Interviewer: How does an antibody grip a surface that mixes exposed aromatic rings, small greasy side chains and charges that prefer water? That is the problem on this protein-tyrosine-phosphatase from Actinomycetes.

Target: MTYRVALVCLGNICRSPMAHVVLERRLAEAGLDDRVEVASSGTGDWHVGHPMDPRAAATLSAAGYDPTRHRARTFSTDWYAENDLLLTMDASNYADVVDQAPTVEQARQVRMFREFDPAAGDDHDVPDPYYGGDDGFAEVLAMIERTTEELVARLPDLMDR

Starting Fv: VH: EVQLVESGGGLVQPGGSLRLSCAASGFTILLLSMHWVRQAPGKGLEWVASIHPATDRTYYADSVKGRFTISADTSKNTAYLQMNSLRAEDTAVYYCARKDKDTPSKAFAYWGQGTLVTVSS VL: DIQMTQSPSSLSASVGDRVTITCRASQSIYDKLAWYQQKPGKAPKLLIYSATSLQSGVPSRFSGSRSGTDFTLTISSLQPEDFATYYCQQYFSSPKTTFGQGTKVEIK

Designer: By covering the nonpolar patches while giving polar groups partners. Every structure and binding verdict here is computed, not measured. HC and LC mark the binder's heavy and light chains, each numbered sequentially; unmarked residues are the target's.

Interviewer: Take HC L32N, T55D and R57Q. HC L32 touches D99, HC T55 hydrogen-bonds to Y94 beside A107 and R108, and HC R57 contacts Y94 and M112 and pairs with E115. Is predicted binding better?

Designer: No, far worse, with no reliable placement. Lost nonpolar contact may matter, but the mutations can't be separated.

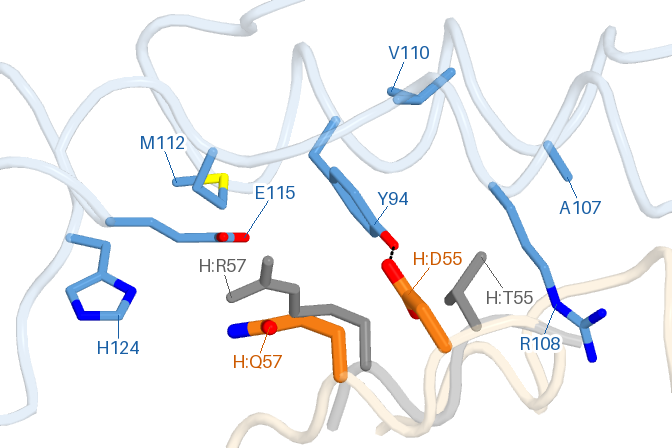
HC R57Q and T55D near Y94, R108 and E115, with old side chains gray, new ones orange and target residues blue. Dashes in these pictures mark polar contacts in a single prediction; a bond that most other predictions lack is treated as absent in the text.

Interviewer: Compare the start with HC T55D plus LC S94R, replacing the hydrogen-bond partners of Y94 and S92. Which is predicted to bind more tightly?

Designer: The start, by far. The variant finds no dependable pose; perhaps these small polar sites accommodate charge poorly.

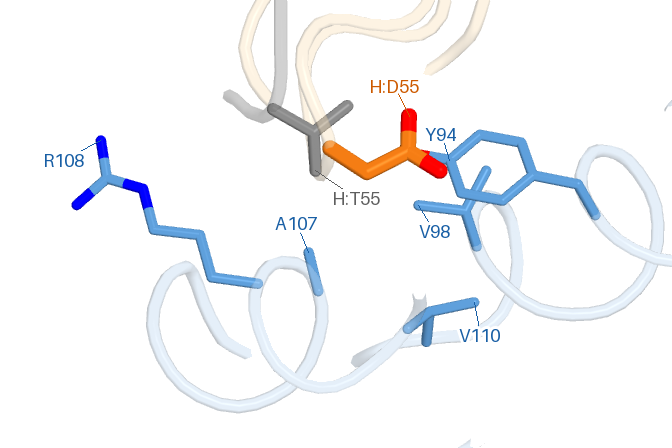
HC T55D near Y94 and R108, with the variant laid onto the earlier pose.

Interviewer: LC S28P and P95V change a hydrogen-bond partner of Y131 and a contact with A91. Is the prediction better, worse or a tie?

Designer: Better. LC P28 bonds to Y131 through its backbone, LC V95 covers A91 and S92, and LC Y30 gains a bond to H47. Added coverage may outweigh lost bonds to S92. Both mutations carry forward.

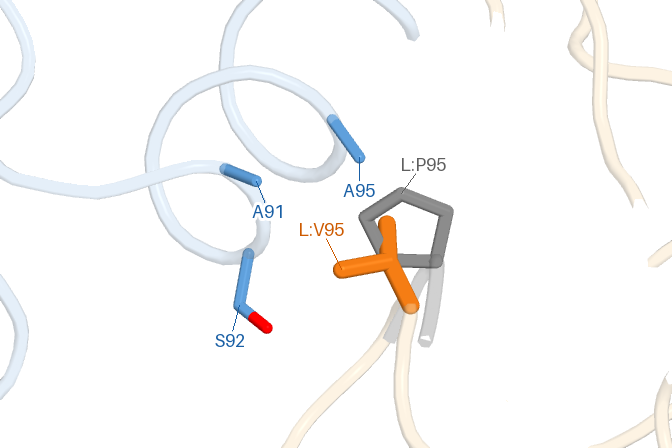
LC P95V beside A91, S92 and A95.

Interviewer: LC Y30 lies against W46 and H47, and LC V95 against A91 and S92. Do LC Y30F and V95G improve predicted binding?

Designer: No, it is far worse, without a trustworthy pose. Removing the hydroxyl, the valine side chain or both could be responsible.

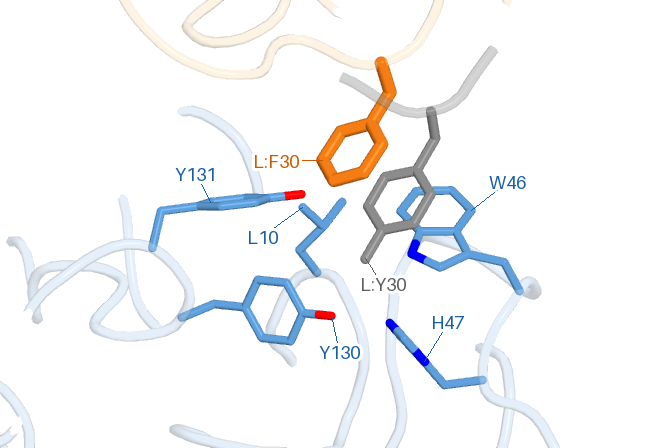
LC Y30F near W46, H47 and Y131.

Interviewer: HC L31Y, R57L and K106E alter contacts with T103 and V104, Y94 and E115, and D96, respectively. Does the prediction favor this variant or the best design so far?

Designer: The best design so far, strongly. The variant has no settled position. Glutamate could repel D96, though that mutation isn't isolated.

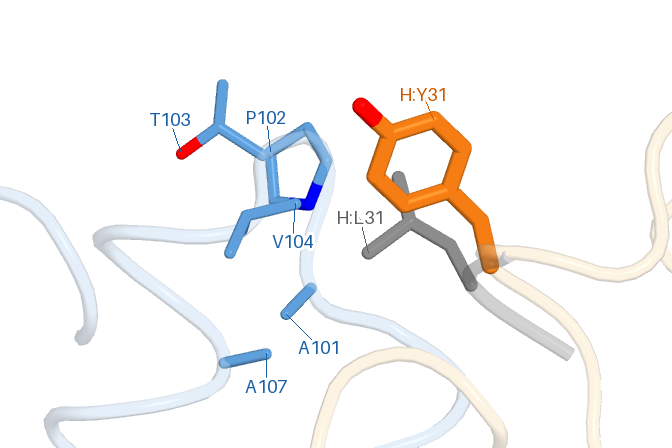
HC L31Y near T103 and V104, with the variant laid onto the earlier pose.

Interviewer: How would you label the prediction for HC S33R with LC Q27W and Y30I? The old residues bond to D99, touch Y131, and engage W46 and H47, respectively.

Designer: Worse. HC R33 makes a salt bridge to D99, and LC W27 still touches Y131, but LC I30 keeps only W46. Hydrogen bonds to D99, H47, Y94 and Y131 disappear, as does the E115 bridge, probably outweighing the gain.

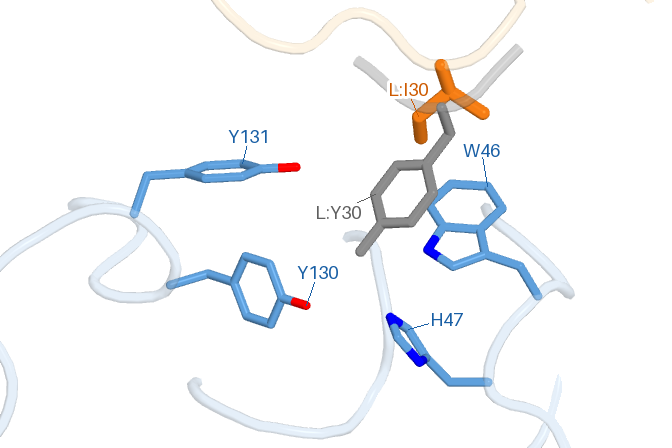
LC Y30I near W46, H47 and Y131.

Interviewer: HC L31F and LC Y30W enlarge the residues facing T103 and V104, and W46 and H47. Is binding expected to improve?

Designer: No, it is far worse, and the placement is uncertain. Either ring may be too bulky.

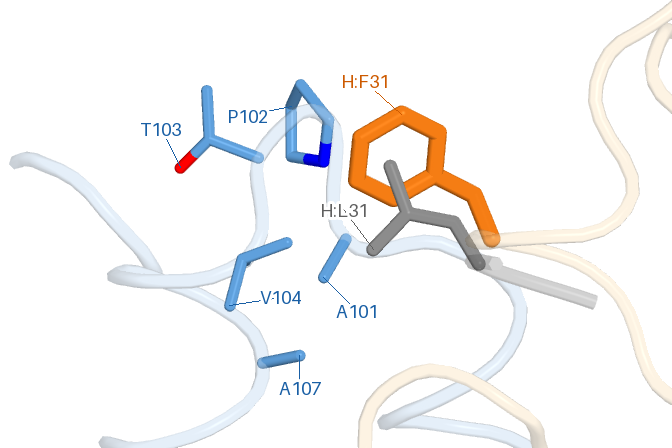
HC L31F near T103, V104 and A107.

Interviewer: HC L32 only grazes D99, while LC V95 covers A91 and S92. With HC L32S and LC V95L, which design has the predicted edge?

Designer: Neither; they look equivalent. HC S32 makes no lasting contact. LC L95 also reaches A95, but hydrogen bonds are lost as well as gained, which may cancel out. Neither mutation is kept.

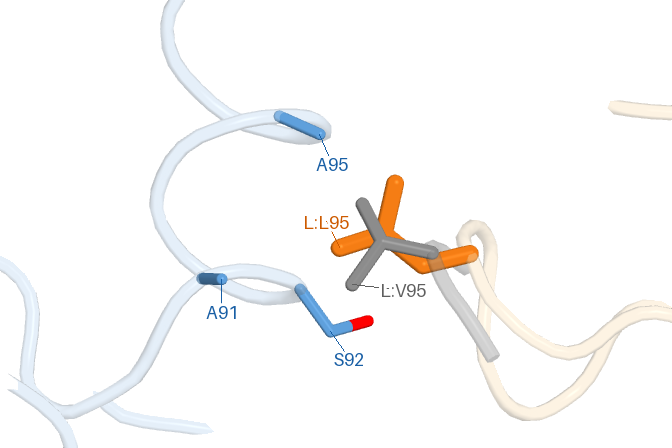
LC V95L beside A91, S92 and A95.

Interviewer: HC R57F replaces the arginine meeting Y94 and E115, and LC K32Y the lysine against W46. Better, worse or tied in the prediction?

Designer: Better. HC F57 gives up the salt bridge and touches A91, Y94 and M112. LC Y32 stays against W46, and HC K99 gains a bridge to D99. Rings plausibly suit these aromatic neighbors. Both mutations stay.

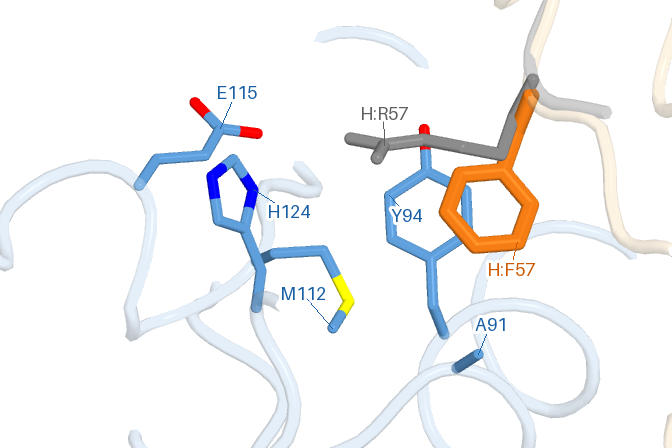
HC R57F near A91, Y94, M112 and E115.

Interviewer: Do HC L31Y, at the T103 and V104 contact, and LC Y32W, at the W46 contact, strengthen predicted binding?

Designer: No, they weaken it. HC Y31 keeps the same partners, and LC W32 adds L10 and G44. The contacts don't explain the decline.

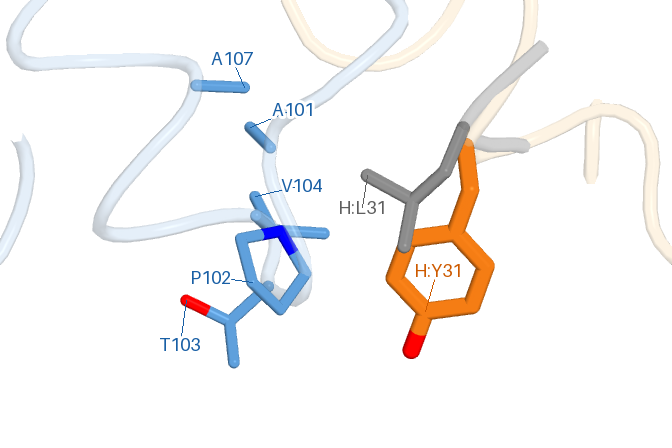
HC L31Y near T103, V104 and A107.

Interviewer: Consider HC L30D and L31V with LC P28S. Both leucines touch V104, HC L31 also meets T103, and the proline rests against Y131. Which design is predicted to hold more tightly?

Designer: The variant, so all three are kept. HC D30 only brushes V104, but HC V31 contacts D99, A101, T103 and V104. The restored LC S28 bonds to Y131, and HC H52 gains Y94, A95 and a bond to D99. Smaller valine may allow closer seating, though credit can't be assigned.

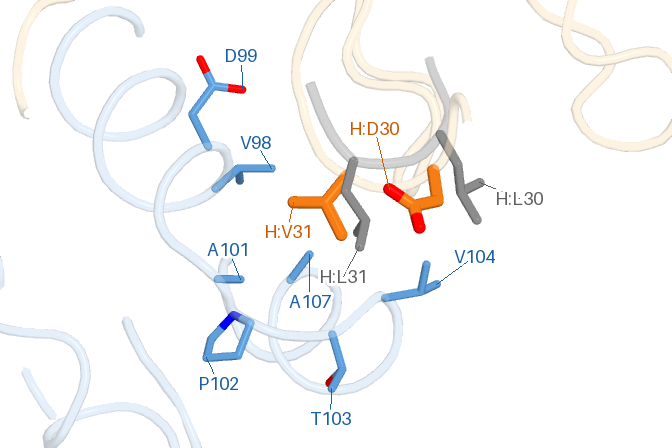
HC L31V and L30D near D99, A101, T103 and V104.

Interviewer: What is the predicted verdict on HC S33R with LC Y32V and S94F? HC S33 bonds to D99, LC Y32 touches W46, and LC S94 bonds to S92 and D96.

Designer: Far worse. HC R33 bridges to D99 and LC V32 still meets W46, but LC F94 only touches A95. Both serines' hydrogen bonds vanish, and HC V31 loses D99 and A101. Larger residues may disrupt a close polar fit.

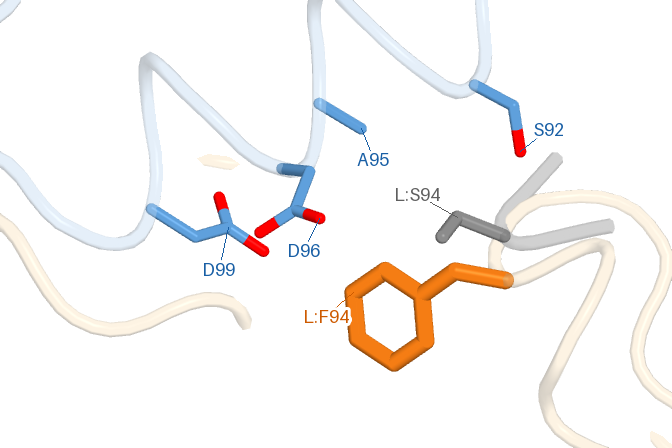
LC S94F near S92, A95 and D96.

Interviewer: HC V31 sits against D99, A101, T103 and V104, while LC S93 skims S92. Do HC V31K and LC S93D help predicted binding?

Designer: No, it is far worse. HC K31 bonds to the A101 backbone and touches P102 and T103, but loses D99 and V104. LC D93 remains peripheral. Long, charged lysine probably fits less well than valine.

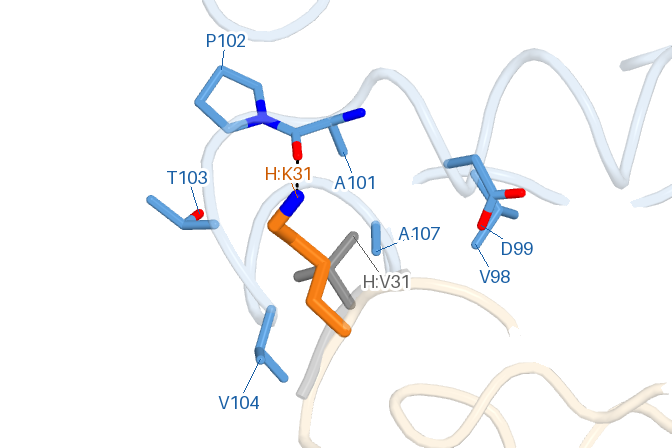
HC V31K near D99, A101, T103 and V104.

Interviewer: Compare HC A54F and Y59F plus LC Y30G with the best design so far. HC A54 touches V104 and bonds to R108 through its backbone, HC Y59 touches A95, and LC Y30 meets W46 and bonds to Y131. Which is predicted tighter?

Designer: The best design so far, by a wide margin. The pose shifts: HC F54 scarcely reaches Y94, HC F59 touches A91 and A95, and LC G30 has no stable partner. Losing anchors in both chains probably unseats the binder.

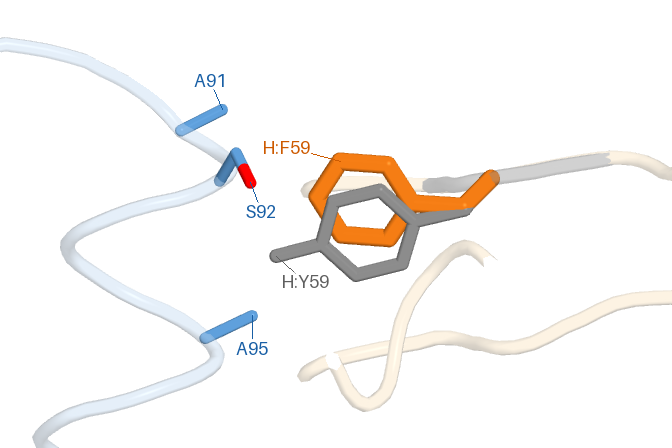
HC Y59F near A91, S92 and A95, with the old binder laid onto the new pose.

Interviewer: Which design comes out best overall?

Designer: The one with HC L30D, L31V and R57F and LC K32Y and P95V. Its modelled interface is confident, and predicted binding is far better than at the start.

Final Fv: VH: EVQLVESGGGLVQPGGSLRLSCAASGFTIDVLSMHWVRQAPGKGLEWVASIHPATDFTYYADSVKGRFTISADTSKNTAYLQMNSLRAEDTAVYYCARKDKDTPSKAFAYWGQGTLVTVSS VL: DIQMTQSPSSLSASVGDRVTITCRASQSIYDYLAWYQQKPGKAPKLLIYSATSLQSGVPSRFSGSRSGTDFTLTISSLQPEDFATYYCQQYFSSVKTTFGQGTKVEIK

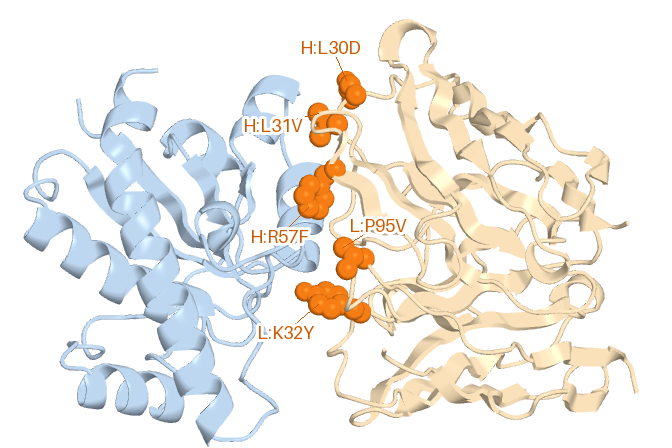
The final complex, with target pale blue, binder pale orange and side chains differing from the start as orange spheres.

Interviewer: What does this target want from a binder?

Designer: The predictions favor aromatic cover, compact nonpolar residues and small hydrogen-bonding groups, though mutations always came in combinations. That means phenylalanine at HC 57 against Y94, tyrosines at LC 30 and 32 against W46, and valines at HC 31 beside V104 and LC 95 beside A91.

They also favor keeping HC S33 and H52 for D99, HC A54 for R108, HC T55 for Y94, HC K106 for D96, and LC S94 for S92 and D96. They argue against rings or lysine at HC 31, aspartate at HC 55, bulky residues at HC 33 or LC 94, and all the replacements tried for LC Y30.